# Reshaping a nanobody's grip on a DUF2922 domain

The target is a DUF2922 domain-containing protein from the bacterium Bhargavaea ginsengi; the sequence below may be one domain of it. The binder is a nanobody, numbered sequentially along its chain rather than by an antibody scheme. Nothing here was measured in a laboratory: the structures were computed, and each mutation's effect was judged from how favourably a structure prediction model rated the interface.

Target sequence: MNQTLELVFKTAGGKRMTLTVDKPREGLTEAEVRQAMDEVIASGVFGTDGHPAESAEAARIVSRGVTDIITA

Starting nanobody: QVQLQESGGGLEQPGGSLRLSCATSGVIDDILSIGWYRQAPGKQRELVATFLGGDMRVYADFVEGRFTISRDNAKNTVYLQMNGLRPEDTAVYYCHALVRDEYTGEHEHYWGQGTQVTVSS

In silico complex, binder last:
């Protein structure tokens, strides 16, 4: 399964920062994702340009599908 | 308290591979995040890859699928497999753990001493 989970934050500097989770576990719940995002914010170690993540903006699953038209 | 010991750094050619190891010990509280940061000369320390919230594997964009974070819980060791190495990957790589104290709720940050990765032609 070729899925990623994007965790999108706003930083204290007003920019967006995205953390990408590779191959998220099947059955990952909204509560688990929210908790992880809250830990990112509370930790202060995640940020961009010296501005830590301030708030959660979005979390989304991104999937890539491939259908071969020619298989030989 | 948590102790982190990195190993596996070294000198490689572009396109080469290295595997970094981070052994952990002394952990009583739950580890919220454990993974790898790097710092090149004159630059700020930056995230490479980390486990977040137990089993979420997070990668920085510059990794571009070249590195893989993994772990062996029986050995309390976290690994970074680095493939397709480039000269810009030259840096000191640090293991980092984020631990939440069960009683105070405060976040504690632990850093290893670092292991040098050098990629040159």
């Amino acid at each position: 399964m070729n899925q990623t989970l994007e965790l999108v934050f706003k930083t204290a500097g007003g920019k967006r920062m995205t953390l990408t989770v590779d191959k998220p576990r099947e059955g990952l719940t909204e509560a688990e994702v929210r908790q992880a995002m809250d830990e990112v914010i509370a930790s202060g170690v995640f940020g961009t340009d010296g501005h830590p993540a301030e708030s959660a903006e979005a979390a989304r699953i991104v999937s890539r599908g491939v259908t071969d038209i020619i298989t030989a | 308290q948590v102790q982190l010991q990195e190993s596996g750094g070294g000198l490689e050619q572009p396109g080469g591979s290295l595997r970094l190891s981070c052994a952990t010990s002394g952990v009583i509280d739950d580890i919220l995040s454990i993974g790898w940061y790097r710092q090149a000369p004159g630059k700020q320390r930056e995230l490479v890859a980390t486990f977040l919230g137990g089993d979420m594997r997070v990668y920085a964009d510059f990794v571009e699928g070249r590195f893989t974070i993994s772990r062996d819980n029986a050995k309390n060791t976290v690994y970074l497999q680095m493939n397709g190495l480039r000269p810009e990957d030259t840096a000191v790589y640090y293991c980092h753990a984020l631990v939440r104290d069960e009683y105070t709720g405060e976040h504690e940050h632990y850093w290893g001493q670092g292991t040098q990765v050098t990629v040159s032609s």

The site on the target combines a helical face (E32, V33, A36, E39, V40, A42, S43), strand residues (L5, L7, L19, T20, V21, D22) and loop residues (R25, L28, V45, F46). Much of it is nonpolar, with charges at E32, E39, D22 and R25.

In the starting model, the binder's CDR2 covered the strands and part of the helix. Its L52 touched the target's A36 and V40, M56 reached V21, L28 and A36, and V58 met L19. Binder D55 formed a salt bridge with target R25, while R57 and Y59 made backbone-to-backbone hydrogen bonds with D22 and T20. From CDR3, L98 lay against S43, R100 formed a salt bridge with E39, and H109 bonded to the backbone of S43. Each mutant below is compared with the incumbent, the best design up to that point.

## L98H

L98H swapped a nonpolar CDR3 side chain for a more polar one, and was predicted to be deleterious. L98 had rested on the target's S43; H98 had no reliably modelled position, so its new contacts cannot be read. The loss of nonpolar character may have hurt here. The starting design remained the incumbent.

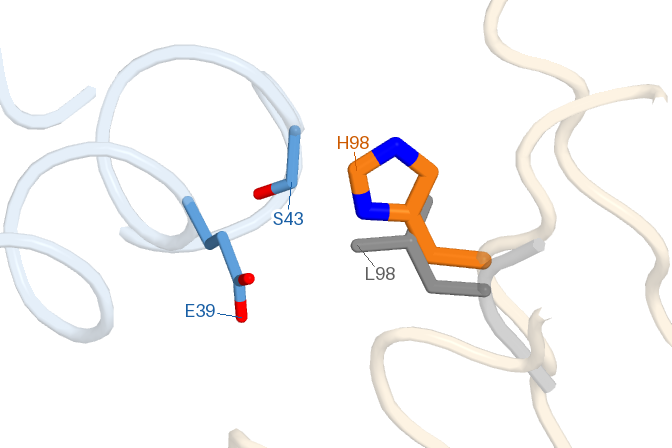
L98H in the binder, with target residues E39 and S43; the old side chain is gray, the new one orange and the target blue. Only one of the repeated predictions is pictured each time, with dashes for its possible hydrogen bonds; only those that persist from model to model count as bonds in the text.

## D55T and V58I

This mutant changed two CDR2 residues, D55T and V58I, and computed binding went down. D55 had paired with the target's R25, and V58 had sat against L19. T55 cannot form a salt bridge, a likely cost, but neither new side chain was placed with confidence and the two effects cannot be separated. The incumbent was kept.

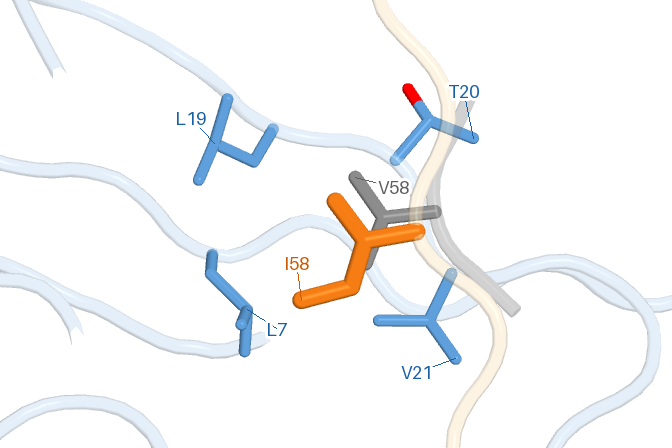
V58I in the binder, with target residues L7, L19, T20 and V21.

## D101S and H109N

Two CDR3 mutations, D101S and H109N, together brought a predicted gain. Residue 101 had no steady contact with the target before or after. N109 kept the side-chain hydrogen bond to the backbone of S43 and the contact with V45, but gave up H109's packing against S43. Nearby, the binder's L98 also came to touch E39. These modest shifts do not clearly explain the gain, nor show which mutation mattered. The double mutant became the incumbent.

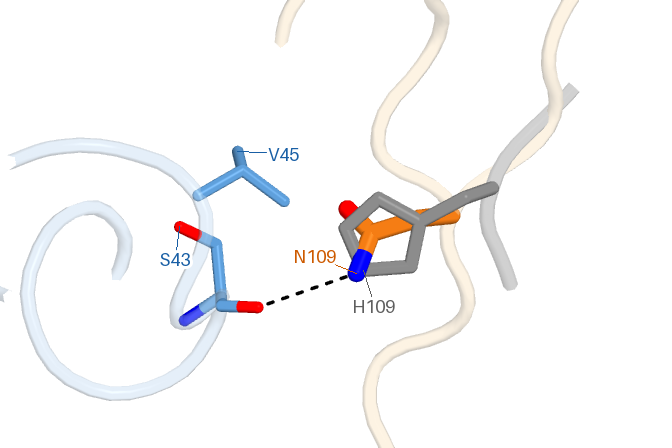
H109N in the binder, with target residues S43 and V45.

## D55E and V58S

D55E preserved a negative charge while V58S introduced a small polar side chain; the modelled interaction got weaker. E55 had no steady contact, so the salt bridge to the target's R25 was gone despite the retained charge. S58 exchanged V58's contact with L19 for a side-chain hydrogen bond to the backbone of T20. That bond probably did not repay the lost nonpolar contact, though D55E may share the blame. The incumbent stood.

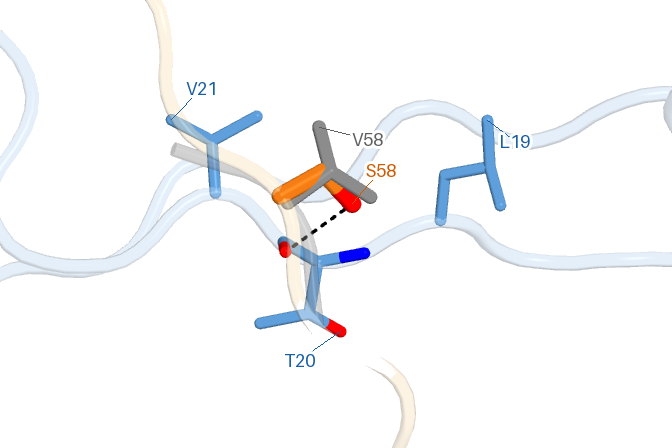
V58S in the binder, with target residues L19, T20 and V21.

## G53S

G53S put a small hydroxyl-bearing side chain in CDR2, and was predicted to be neutral. G53 had made only marginal contact with the target's E39. S53 touched A36 and bonded to E39 through both its backbone and its side chain. Extra contacts did not translate into a predicted gain, and the contacts alone do not say why. The incumbent was unchanged.

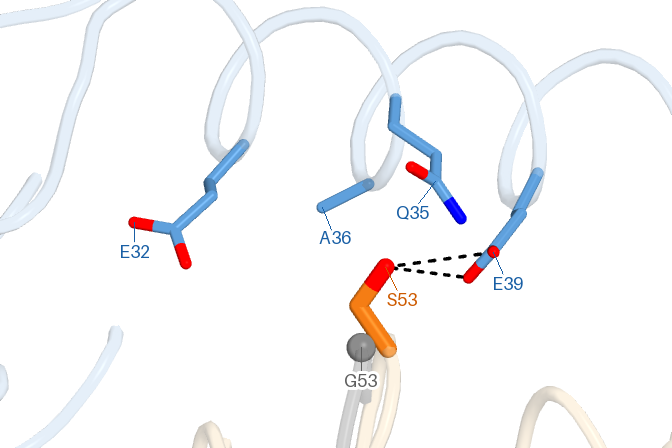
G53S in the binder, with target residues E32, Q35, A36 and E39.

## R57I and L98F

R57I in CDR2 and L98F in CDR3 were tried together, and computed binding went up. Residue 57 kept its backbone-to-backbone bond with the target's D22, which does not depend on the side chain. F98 held L98's contacts with E39 and S43 and added A42, where the binder's H107 had been. M56 also reached V33, and V58 reached T20 and V21. The larger aromatic ring at 98 may have helped, but the pair does not isolate it. This mutant became the incumbent.

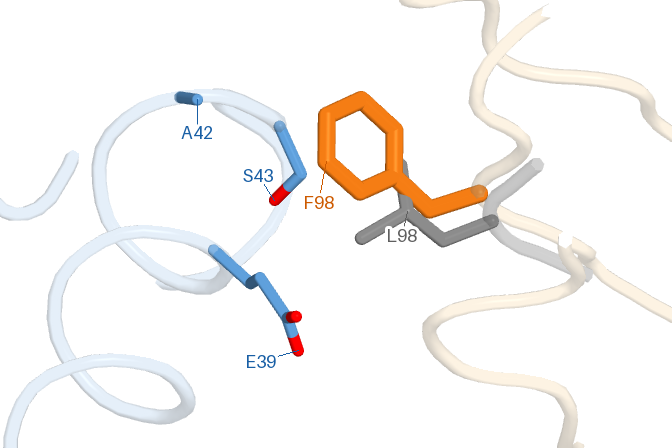
L98F in the binder, with target residues E39, A42 and S43.

## L52Y and F98I

L52Y placed a bulky, partly polar ring in CDR2, while F98I removed the ring from CDR3. The result was a large predicted loss. L52 had touched the target's A36 and V40, and F98 had covered E39, A42 and S43; neither replacement had a dependable modelled position. Both altered side chains had served the helical face, so either could be responsible. The incumbent stayed.

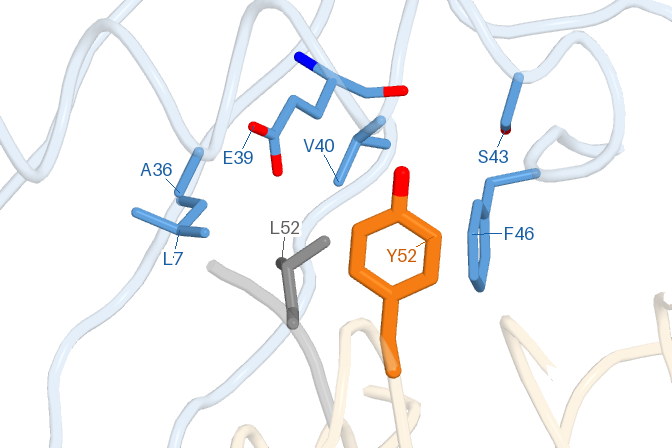
L52Y in the binder, with target residues L7, A36, E39, V40, S43 and F46.

## L52H and I57V

L52H and I57V, both in CDR2, were predicted to be strongly deleterious as a pair. L52 had rested on the target's nonpolar A36 and V40, where a more polar histidine is a plausible mismatch. I57 had contributed its backbone bond to D22. Neither new residue was modelled confidently, so the loss cannot be divided between them. The incumbent was retained.

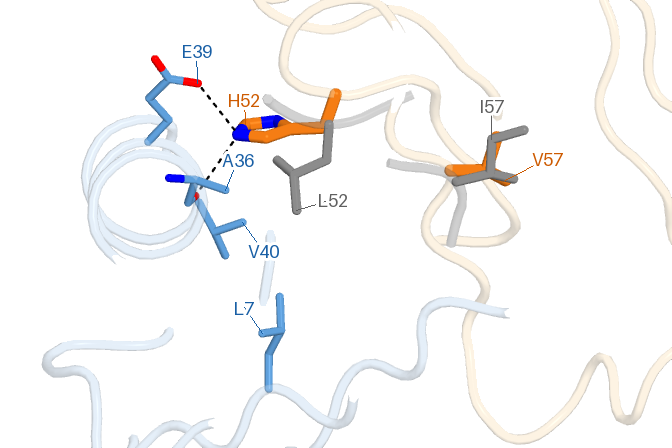
L52H and I57V in the binder, with target residues L7, A36, E39 and V40.

## G53S with I57 and F98 in place

G53S was tested again, now beside I57 and F98, and this time it was predicted to be beneficial. G53 had only grazed the target's A36 and E39, whereas S53 made a hydrogen bond to E39. The binder's D55 lost its salt bridge with R25, yet the modelled interaction still got stronger. The new polar contact may have contributed, but the earlier neutral result calls for caution. The G53S mutant became the incumbent.

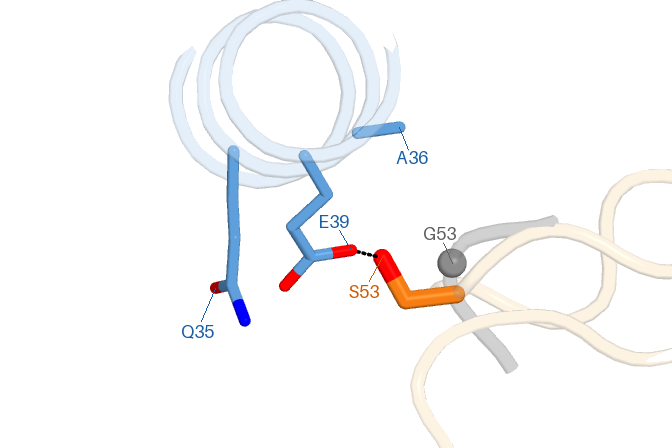
G53S in the binder, with target residues Q35, A36 and E39.

## M56L and V58A

M56L and V58A altered two nonpolar CDR2 residues, and computed binding went down sharply. M56 had reached the target's L5, V21, L28, V33 and A36; L56 kept only V21 and L28. A58 barely met L19, T20 and V21, which V58 had covered. New bonds and contacts from the binder's Y59 to T20 and Y37 to V45 did not compensate. Reduced nonpolar coverage is the likely reason, with the shares unresolved. The incumbent held.

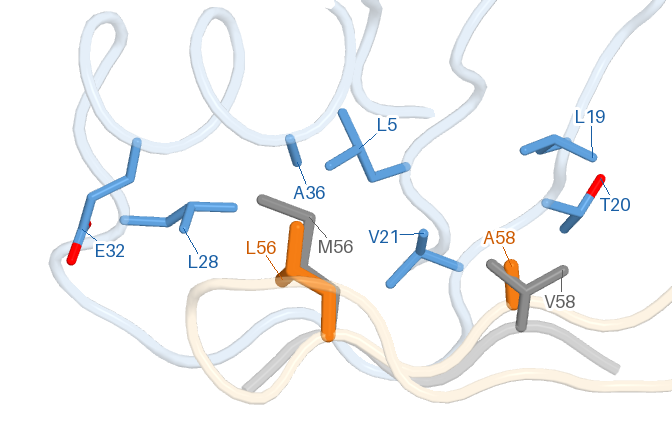
M56L and V58A in the binder, with target residues L5, L19, T20, V21, L28, E32 and A36.

## L32V and V58I

L32V trimmed a CDR1 side chain while V58I enlarged one in CDR2; together they gave a predicted loss. Both positions kept their listed contacts: V32 with the target's E39, and I58 with L19, T20 and V21. Elsewhere, the binder's M56 lost V33 and F98 lost E39, while L52 gained A36 and Y37 gained V45. With losses and gains mixed, the contacts do not settle the cause. The incumbent remained.

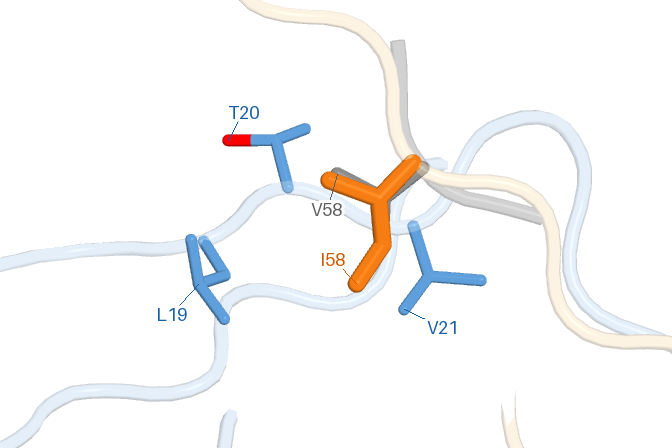
V58I in the binder, with target residues L19, T20 and V21.

## F98Y and N109R

F98Y added a hydroxyl to the CDR3 ring, and N109R brought in a long, positively charged side chain. The modelled interaction got much weaker. Y98 still touched the target's A42 and S43 but not E39, and R109 bonded to the backbones of A42 and S43. Further away, I57 lost its backbone bond to D22, and V58 lost T20 and V21. Added polarity or bulk may have disturbed the fit, but the pair hides which mutation did so. The incumbent was kept.

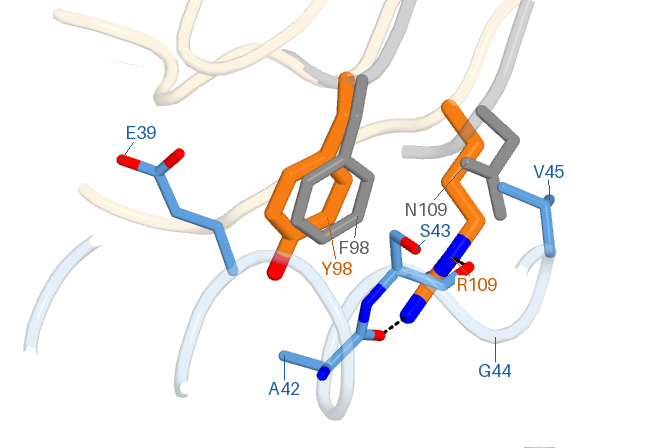
F98Y and N109R in the binder, with target residues E39, A42, S43, G44 and V45.

## V58A

V58A, now alone, was predicted to be deleterious. V58 had covered the target's L19, T20 and V21; A58 only grazed T20 and V21. The binder's M56 also lost V33 and A36, although Y59 regained a backbone bond to T20. Alanine is probably too small to fill this nonpolar spot. The loss was smaller than for M56L and V58A together, which hints that M56L added harm. The incumbent stood.

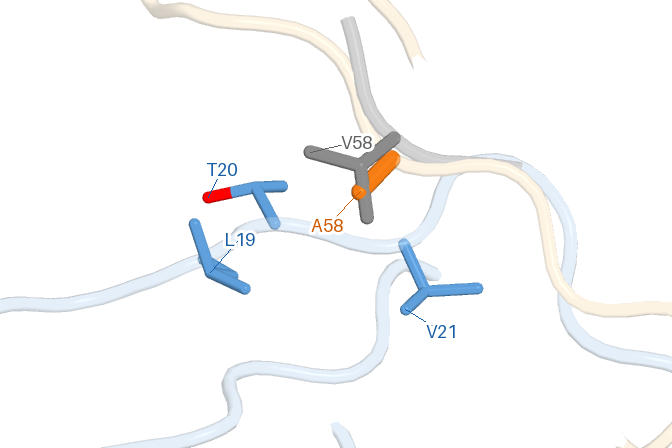
V58A in the binder, with target residues L19, T20 and V21.

## L52Y and F98I with S53 in place

L52Y and F98I were paired again, now beside S53, and the outcome was once more a large predicted loss. In this incumbent, L52 touched the target's V40 and F46, while F98 covered E39, A42 and S43. Neither new side chain was confidently placed. The changed background did not rescue the pair, nor did it reveal each mutation's share. The incumbent was unchanged.

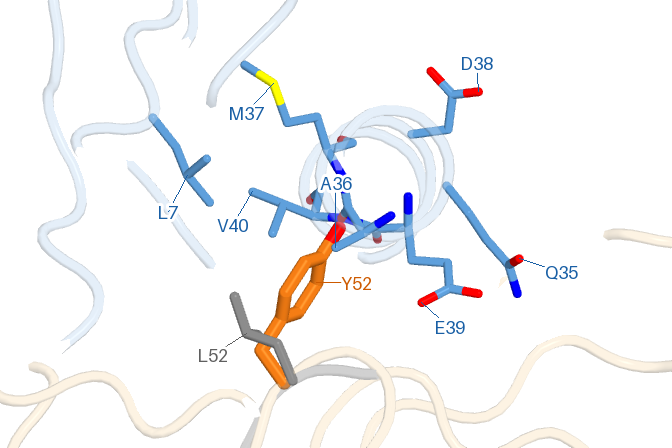
L52Y in the binder, laid onto the earlier design's pose, with target residues L7, Q35, A36, M37, D38, E39 and V40.

## S33I

S33I replaced a small polar CDR1 side chain with a larger nonpolar one, for a predicted gain. S33 had no steady contact, whereas I33 reached the target's E39, V40 and F46. The binder's Y37 also gained a side-chain hydrogen bond to the backbone of V45. Added nonpolar contact with V40 and F46 is a likely reason. The S33I mutant became the incumbent.

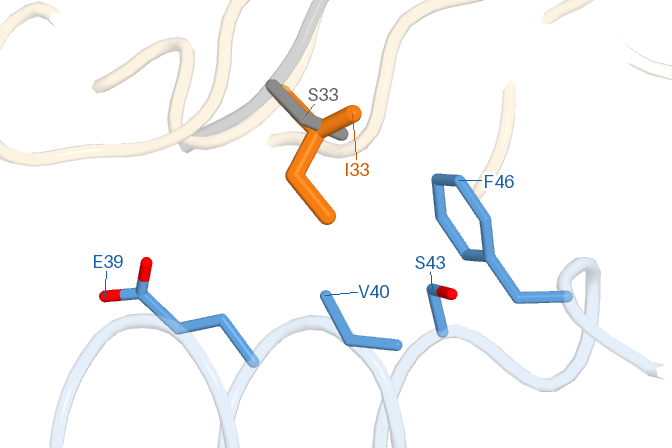
S33I in the binder, with target residues E39, V40, S43 and F46.

## S53G

S53G reversed the earlier CDR2 change and left computed binding about the same. S53 had touched the target's A36 and bonded to E39; G53 only grazed both. Meanwhile, the binder's D55 recovered its salt bridge with R25. One polar interaction may have offset the other. The incumbent, with S53, was retained.

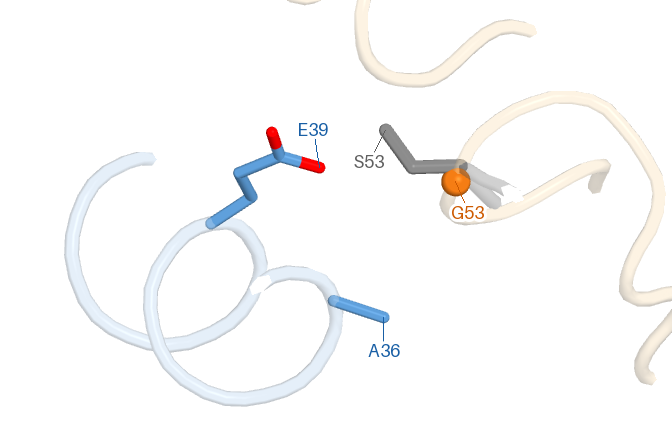
S53G in the binder, with target residues A36 and E39.

## F98I

F98I tested this CDR3 position by itself, and a large loss was predicted. F98 had covered the target's E39, A42 and S43; I98 kept only S43. The binder's H107 came back to A42 but did not make up the difference. Isoleucine is nonpolar too, so the missing aromatic ring is the likelier problem. The incumbent was not replaced.

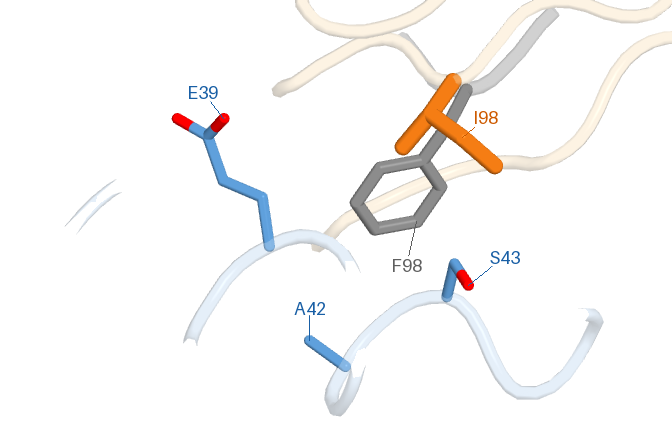
F98I in the binder, with target residues E39, A42 and S43.

## The best design overall

The best design was the S33I mutant, which also carried G53S, R57I, L98F, D101S and H109N. Its interface was modelled with confidence, and its predicted gain over the starting nanobody was large.

Final nanobody: QVQLQESGGGLEQPGGSLRLSCATSGVIDDILIIGWYRQAPGKQRELVATFLSGDMIVYADFVEGRFTISRDNAKNTVYLQMNGLRPEDTAVYYCHAFVRSEYTGEHENYWGQGTQVTVSS

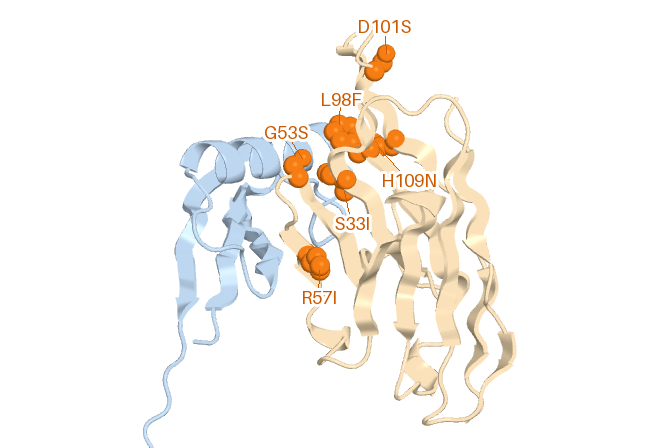
The whole final complex, with the target pale blue, the binder pale orange and the side chains that differ from the start shown as orange spheres.

## What this target wants from a binder

The predictions favor a mostly nonpolar surface reaching across both helix and strands. At binder position 98, they favor phenylalanine against the target's E39, A42 and S43. Isoleucine alone was much worse there, and histidine was worse than the original leucine. Tyrosine also fared badly, but only alongside N109R.

At position 58, valine suits L19, T20 and V21. Alanine alone was worse; serine and isoleucine lost too, though always with a partner mutation. L52 and M56 are best left as nonpolar side chains facing the helix and, for M56, the strands as well. That advice is less certain, because their replacements were never tested alone. Isoleucine at 33 is better supported, having brought a gain by itself through contacts with E39, V40 and F46.

Polar groups appear useful in selected places. N109 can bond to the backbone of S43, but its benefit was never separated from that of D101S. Serine at 53 can bond to E39, yet its predicted effect ranged from neutral to beneficial, so it is an option rather than a requirement. The salt bridge from D55 to R25 also seems dispensable, since the best design lacks it; even so, both mutants that changed D55 lost ground, each with V58 altered as well. Isoleucine at 57 is compatible with the backbone bond to D22, though its own contribution is unknown.

The main things to avoid are shrinking V58, removing the aromatic ring at 98, and putting polar side chains where the binder meets nonpolar patches. A new hydrogen bond should not be assumed to repay lost nonpolar contact.